Scientist: The target is a DUF4286 domain-containing protein from Riemerella, possibly just one domain of it, and the binder is an 87-residue minibinder.

Target sequence: MSILSLTFHCEQGSISEWKTYFNKSIISHYKKTQNLKHYIASEVETERLQEGINFNFLLVFGTAEDRTNFITNELPNITMEVEKIFGDRVLVFATLLNPTSFNL

Starting binder: GRLRVRVQLNRRNARKLRRKLRRAIRESPENSDDYKYSRKFLKQVEEYLEKGKKIEVEVELSVEEFQELRIRALGYAGGIAFIFEEI

Co-folded model of the target and the binder:
């Protein structure tokens, strides 16, 4: 089991527009990714002193190869489309996670 | 913690990142993590532009600390995915 954690950091002034795009364009399209076993989409709990907000999309793959294929073939498309619409107002981070235990 | 950080670039967003890294270097105290890591990334971005060499930097930061550094030092540099692996 190999997980890709995508975090999107959105600047304060774009949160409403981003939330709509995240749910209707990113999640709706990529939850159907081939070989994806599970996903979890989350709004990261906001602290009042922090500028902006984080949205998370966890992608659970059966193998590291399937995760690598997503990073190679799909992640550039995600970053390109996000930049096209939001410019520098949204940042994308990807974290590779290898579960040591799970209950799914 | 310790991270291996990779960056997926094309030539256009590599030139954008280079500009932001140069700004971060000018504006950061020389003893700061912002200065230290902006210099490491800048060297690798220049090698990418010159030779096509892939960017991989080891940082002595947690994921959260590096995300804060990127927001603070690099500003909002969209179209650029930073990919983290803990080591």
């Amino acid at each position: 089991m190999s997980i890709l954690s995508l975090t999107f950091h959105c600047e304060q002034g774009s949160i409403s527009e981003w939330k709509t795009y995240f749910n209707k364009s990113i999640i709706s399209h990529y939850k159907k990714t081939q070989n994806l076993k599970h996903y979890i989409a989350s709004e990261v709990e906001t602290e009042r002193l922090q500028e902006g907000i984080n949205f998370n999309f966890l992608l659970v793959f059966g193998t590291a190869e399937d995760r690598t294929n997503f990073i190679t073939n799909e992640l550039p498309n995600i970053t390109m489309e996000v930049e096209k619409i939001f410019g520098d107002r949204v940042l994308v981070f990807a974290t590779l996670l290898n579960p040591t235990s799970f209950n799914l | 913690g310790r991270l291996r950080v990779r960056v997926q670039l094309n030539r256009r967003n590599a030139r954008k990142l280079r500009r932001k890294l140069r700004r971060a270097i000018r504006e950061s105290p020389e003893n700061s993590d912002d200065y230290k890591y902006s210099r490491k990334f800048l060297k690798q971005v220049e090698e990418y532009l010159e030779k096509g060499k892939k960017i991989e930097v080891e940082v002595e930061l947690s994921v959260e600390e590096f995300q804060e550094l990127r927001i603070r030092a690099l500003g909002y540099a969209g179209g650029i995915a930073f990919i983290f692996e803990e080591i």

Where does the binder sit?

Colleague: Its third strand pairs with the target strand spanning Val92 to Leu96, while its helices and a loop cover the surroundings, including the target's acidic Glu83 and Asp88. All structures here are modelled, so every binding effect is a prediction rather than a measurement.

Scientist: Binder Arg70 lies against target Leu91 and Phe93 and hydrogen-bonds to the Val92 backbone. Binder Tyr76 hydrogen-bonds to target His9 and touches Glu11, Asp88, Arg89 and Leu91. Would Arg70Met/Tyr76Ala be a stronger or weaker candidate?

Colleague: Much stronger, by prediction, and it becomes the current lead. Met70 touches target Phe93, as binder Phe66 and Ile71 now do, and Ala76 meets target Glu11, Arg89 and Val90. A more hydrophobic helix face and a less bulky loop may fit better, though neither replacement is tested alone.

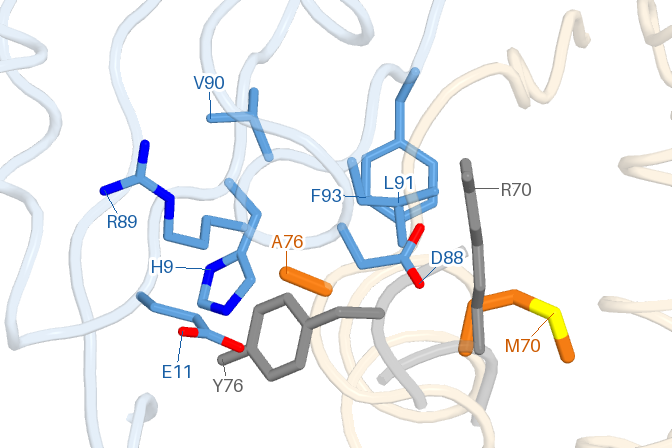
Arg70Met/Tyr76Ala near target His9, Arg89 and Phe93, with old side chains gray, new ones orange and target residues blue. Each close-up shows one of several predicted models, with close polar atoms joined by dashes; a bond that most other predictions lack is treated as absent in the text.

Scientist: Gly79, in the binder's loop, only grazes target Thr79 and Glu83. Would Gly79Glu compromise the hold?

Colleague: Yes, severely, the predictions say. The glutamate presses against target Met80 and Glu83, and binder Asn13 and Gly78 lose hydrogen bonds to the target. Crowding and repulsion from Glu83 are plausible causes.

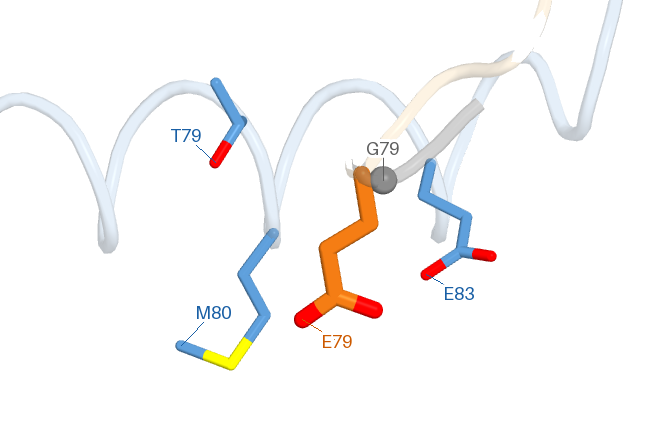
Gly79Glu beside target Thr79, Met80 and Glu83.

Scientist: Binder Phe82 touches target Leu91 and Phe93 and pairs its backbone with Val92 and Ala94. What does Gly79Lys/Phe82Pro, which also changes that glycine, do to complex formation?

Colleague: It is predicted to be strongly disfavoured, with no reliable placement of the binder. Proline lacks the amide hydrogen used in strand pairing, which could explain it, though the lysine may also crowd the loop.

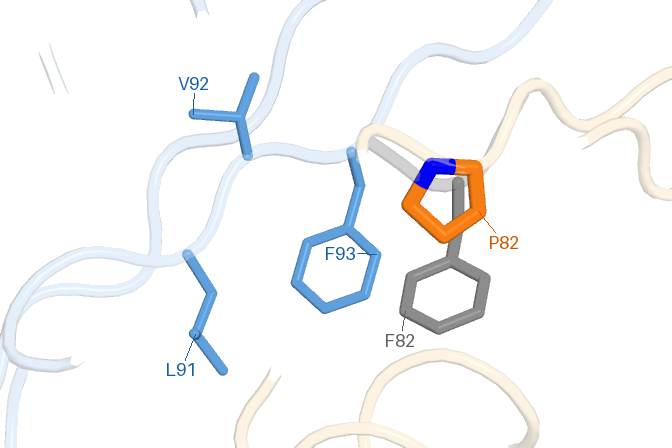
Phe82Pro with target Leu91, Val92 and Phe93.

Scientist: Lys16, in the binder's first helix, forms salt bridges with target Glu83 and Asp88, and Glu85, in its third strand, touches target Leu96. Does Lys16Tyr/Glu85Phe give the target a stronger partner?

Colleague: No, a far weaker one is expected, and its position is uncertain. Trading two charged residues for bulky aromatics may disturb both ends of the interface, but their effects cannot be separated.

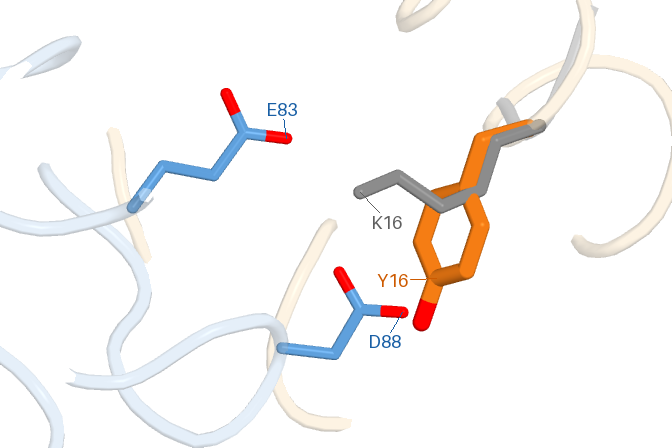
Lys16Tyr laid onto the earlier design's pose, near target Glu83 and Asp88.

Scientist: Glu68, in the binder's third helix, forms a salt bridge with target Arg48, and Ala77 in the loop shares a backbone hydrogen bond with target Asp88. Is Glu68Arg/Ala77Ser stronger or weaker than the current lead?

Colleague: Neither, it is predicted to be about on par, so the lead stays. Ser77 keeps the backbone bond, and Arg68 still touches target Arg48, suggesting that the salt bridge is dispensable.

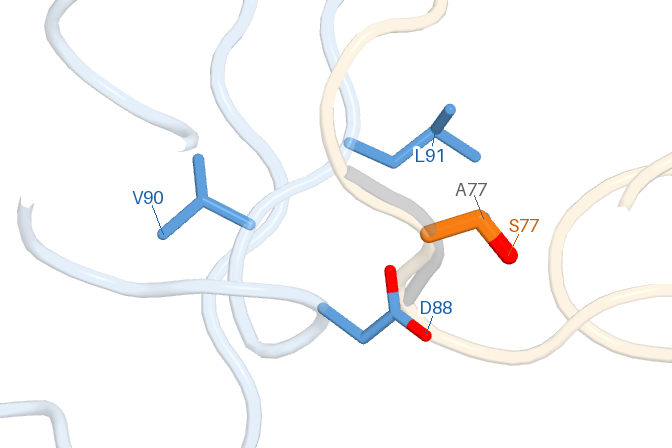
Ala77Ser near target Asp88, Val90 and Leu91.

Scientist: In the binder's third strand, Ile80 brushes target Thr79, Leu91 and Val92, while Glu85 meets target Leu96. Would Ile80Glu/Glu85Val be a stronger or weaker candidate?

Colleague: Much weaker, by prediction, and no dependable arrangement emerges. A charge beside hydrophobic target residues could be costly, but there are no contacts to confirm that, and the valine may contribute.

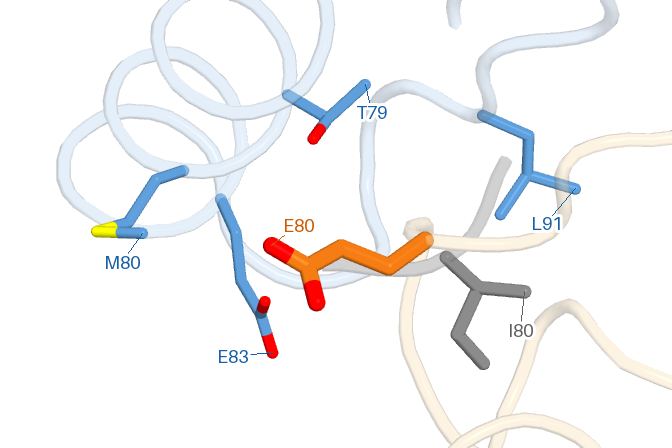
Ile80Glu with target Thr79, Met80, Glu83 and Leu91.

Scientist: Next to that isoleucine, binder Ala81 rests on target Val92. Would Ile80Thr/Ala81Asn loosen the hold?

Colleague: Yes, a large loss is predicted. Thr80 hardly reaches the target, while Asn81 touches target Leu75 and hydrogen-bonds to Thr79. Binder Lys16, Phe66 and Ala76 each lose a contact, so the polar pair may shift how the binder sits.

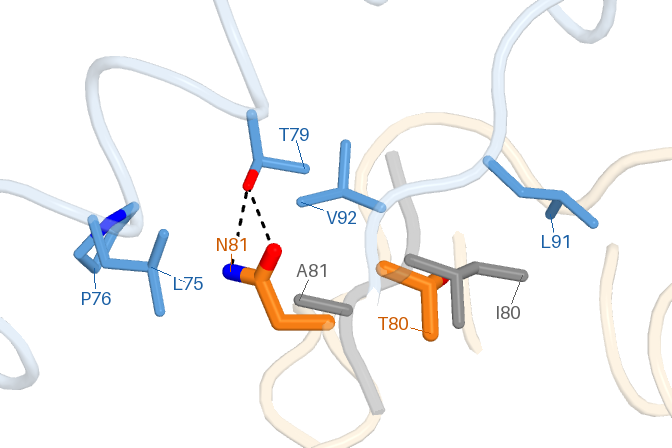
Ile80Thr/Ala81Asn near target Leu75, Thr79 and Val92.

Scientist: The binder's Ile71, in its third helix, lies against target His9 and Phe93. How does Ile71Lys affect complex formation?

Colleague: It is predicted to be heavily disfavoured. The lysine hydrogen-bonds to target His9, but both it and binder Phe66 lose touch with Phe93, and the salt bridge to target Arg48 goes. A hydrogen bond probably cannot repay placing a charge in this hydrophobic cluster.

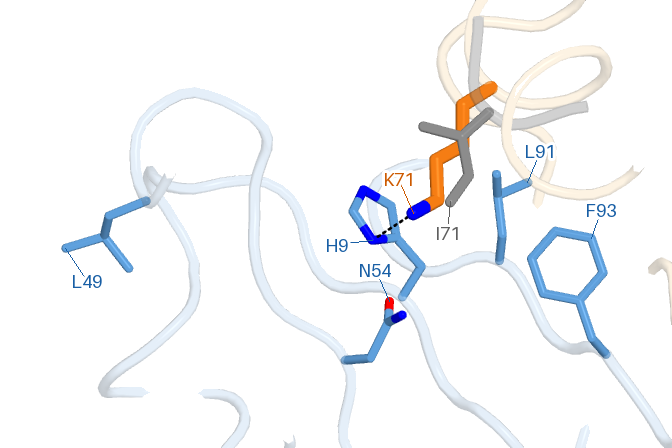
Ile71Lys among target His9, Leu49 and Phe93.

Scientist: Binder Phe84 touches target Phe93 and Thr95 and pairs its backbone with Ala94 and Leu96. Does Phe84Ile give the target a stronger partner?

Colleague: Yes, a stronger one is predicted, and this mutant becomes the current lead. Ile84 keeps the same partners, although binder Ile83 and Glu85 ease away from target Ala94 and Leu96. The contacts don't explain the gain; perhaps a beta-branched side chain steadies the strand.

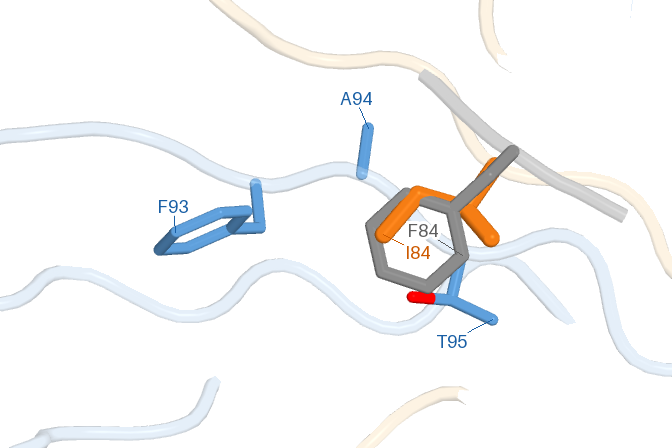
Phe84Ile beside target Phe93, Ala94 and Thr95.

Scientist: Gln8, in the binder's first strand, hydrogen-bonds to the backbone of the target's Ile71 and touches Pro76. Is Gln8Leu stronger or weaker than the current lead?

Colleague: Neither, by prediction, and it is not kept. Leucine lies against target Leu75 and Pro76, so hydrophobic contact may offset the missing hydrogen bond.

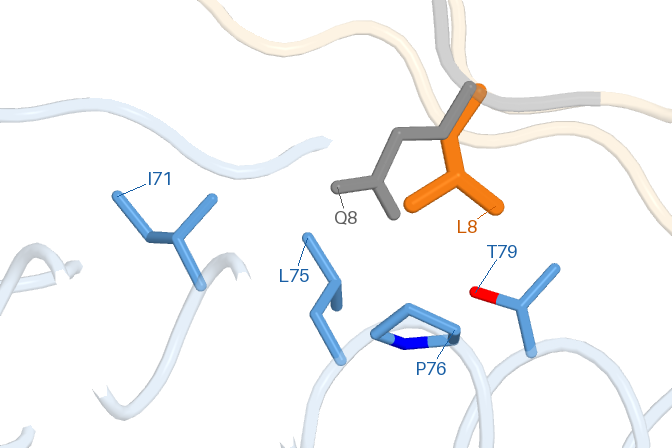
Gln8Leu near target Ile71, Leu75 and Pro76.

Scientist: Binder Glu68 pairs with target Arg48, and binder Ala81 sits on target Val92. Would Glu68Trp/Ala81Leu be a stronger or weaker candidate?

Colleague: Far weaker in the predictions, with no trustworthy docking. Both mutants that enlarge Ala81 fare badly, hinting at limited room, but each carries another replacement.

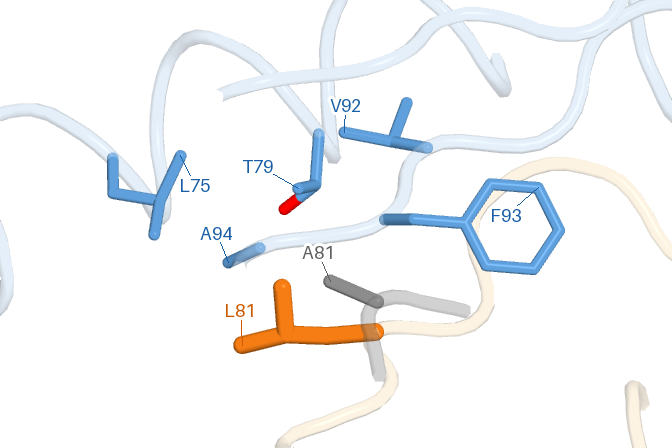
Ala81Leu among target Leu75, Thr79 and Val92.

Scientist: Binder Ala77 has that backbone bond to target Asp88. Would Ala77Val compromise the hold?

Colleague: Unlikely; the predicted hold stays about the same, and the lead is unchanged. Valine loses the bond and only skims target Asp88, Val90 and Leu91, while binder Ala81 gains contact with target Leu75, possibly compensating.

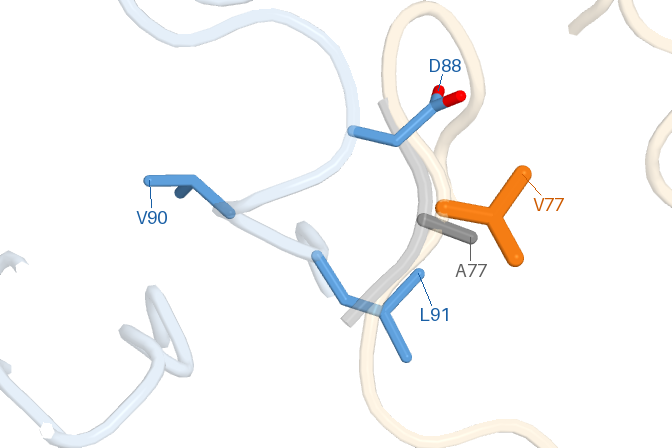
Ala77Val with target Asp88, Val90 and Leu91.

Scientist: Binder Ile71 now touches target His9, Leu49 and Phe93, while binder Glu85 scarcely reaches target Leu96. What is the outlook for complex formation with Ile71Leu/Glu85Leu?

Colleague: It is predicted to be strongly disfavoured, and the binder cannot be placed with confidence. Side-chain shape may matter at 71. However, all three mutants replacing Glu85 with a hydrophobic residue behave this way, so either change could be responsible.

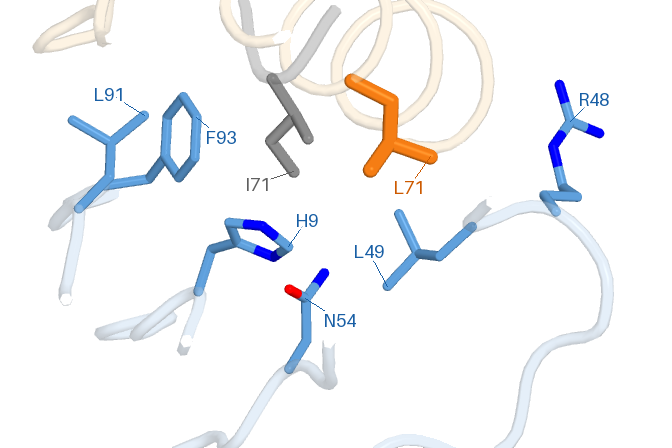
Ile71Leu laid onto the earlier design's pose, near target His9, Leu49 and Phe93.

Scientist: Binder Gly79 lies near target Thr79 and Glu83, and Ile83, in the pairing strand, touches target Leu75. Does Gly79Tyr/Ile83Met make a stronger partner?

Colleague: No, a much weaker one is predicted. Tyr79 meets target Glu83, and Met83 shifts to target Ala94 and Leu96. Binder Gln8 loses its contacts, and Lys16 its bridge to target Glu83. Bulk at 79 may push the target helix away, though the methionine could share the blame.

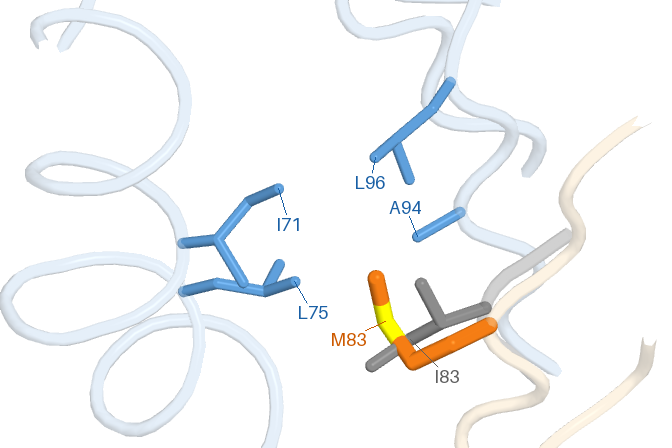
Ile83Met among target Ile71, Leu75, Ala94 and Leu96.

Scientist: Binder Lys16 bridges target Glu83 and Asp88, and binder Ala77 bonds to the latter's backbone. Is Lys16Gln/Ala77Ser stronger or weaker than the current lead?

Colleague: About level in predicted binding, so it is not carried forward. Ser77 keeps its bond, while Gln16 makes only glancing contact with target Asp88. Binder Lys20 picks up a salt bridge to that aspartate, which may cover the loss.

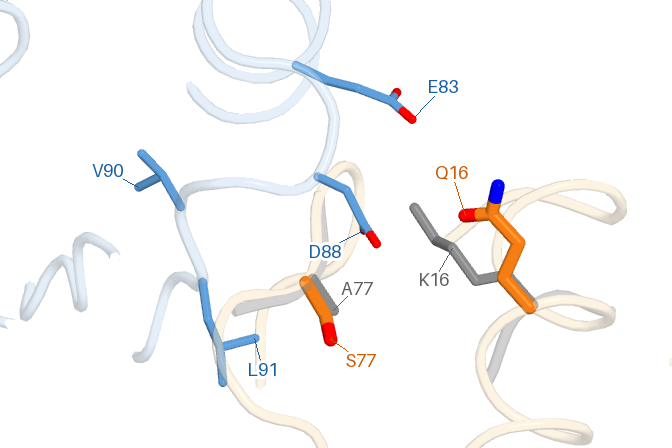
Lys16Gln/Ala77Ser near target Glu83, Asp88 and Val90.

Scientist: The backbone of Gly78, in the binder's loop, hydrogen-bonds to target Asp88. Would Gly78Arg be a stronger or weaker candidate?

Colleague: Much weaker, by prediction. Arg78 leans on target Asp88 and bonds to the Val90 backbone instead, while binder Lys16 sits less closely against that aspartate. The loop may need glycine's flexibility or small size more than another positive charge.

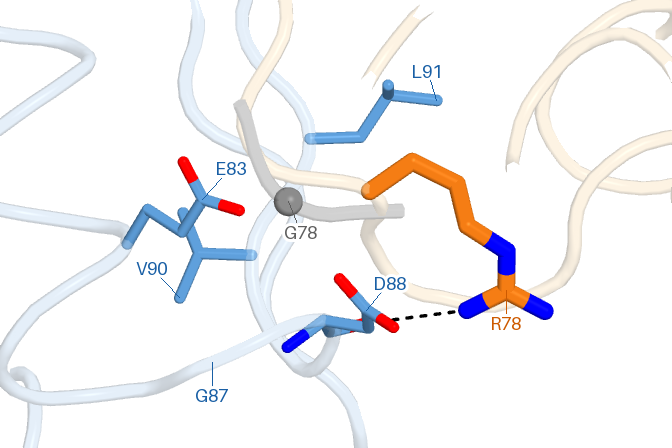
Gly78Arg with target Glu83, Asp88 and Val90.

Scientist: Binder Gln8 contacts target Ile71 and Pro76, and binder Ile80 now rests on target Leu91. Would Gln8Gly/Ile80Ala compromise the hold?

Colleague: Yes, a weaker hold is expected. Gly8 makes no lasting contact, and Ala80 only brushes target Val92. Trimming both side chains probably removes useful packing, in unknown shares.

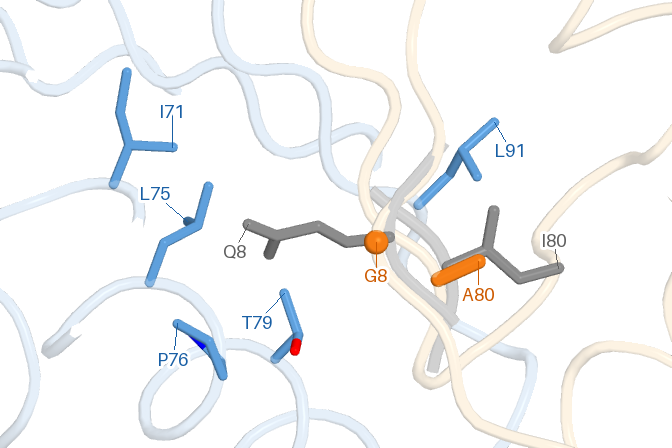
Gln8Gly/Ile80Ala near target Ile71, Pro76 and Leu91.

Scientist: Phe66, in the binder's third helix, touches target Phe93. What does Phe66Leu do to complex formation?

Colleague: It is predicted to leave it essentially unaffected, and is not kept. Leu66 has no consistent contact, and binder Lys16 loses its bridge to target Glu83. New interactions may compensate, joining binder Glu64, Ile80 and Glu85 to target Arg48, Val92 and Leu96, respectively.

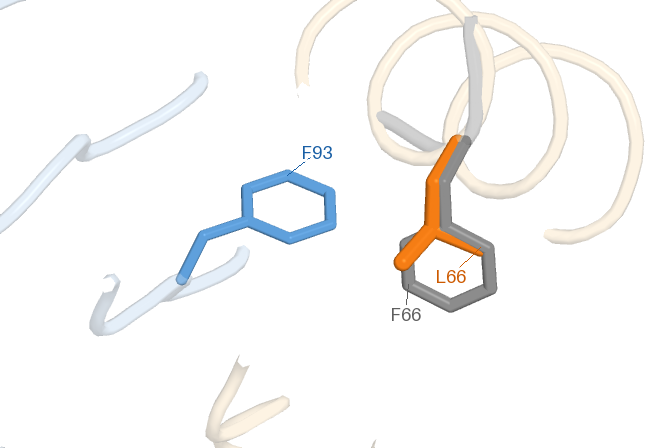
Phe66Leu beside target Phe93.

Scientist: Which design comes out best overall?

Colleague: Arg70Met/Tyr76Ala/Phe84Ile, which is predicted to bind far better than the start and has a confidently modelled interface.

Its sequence: GRLRVRVQLNRRNARKLRRKLRRAIRESPENSDDYKYSRKFLKQVEEYLEKGKKIEVEVELSVEEFQELMIRALGAAGGIAFIIEEI

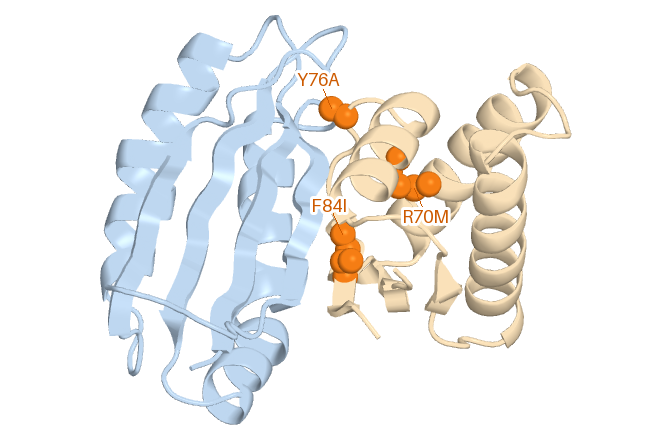
The whole final complex, with the target pale blue, the binder pale orange and side chains that differ from the start as orange spheres.

Scientist: So what does this target want from a binder?

Colleague: The predictions favour a strand whose Phe82 and Ile84 pair with the backbone of target Val92, Ala94 and Leu96, with isoleucine preferred to phenylalanine at 84. They favour hydrophobic cover for target Phe93 from binder Met70 and Ile71, alongside a compact loop with Ala76, Gly78 and Gly79. Basic residues on the binder's first helix complement target Glu83 and Asp88, although glutamine is tolerated at 16. Binder position 8 accepts glutamine or leucine, 66 phenylalanine or leucine, and 77 alanine, serine or valine.

The clearest things to avoid in the binder are lysine at 71, arginine at 78 and glutamate at 79. On the less certain evidence of paired replacements, the predictions also discourage other large side chains at 79, polar ones at 80, enlarging Ala81, proline in the pairing strand and hydrophobic substitutes for Glu85.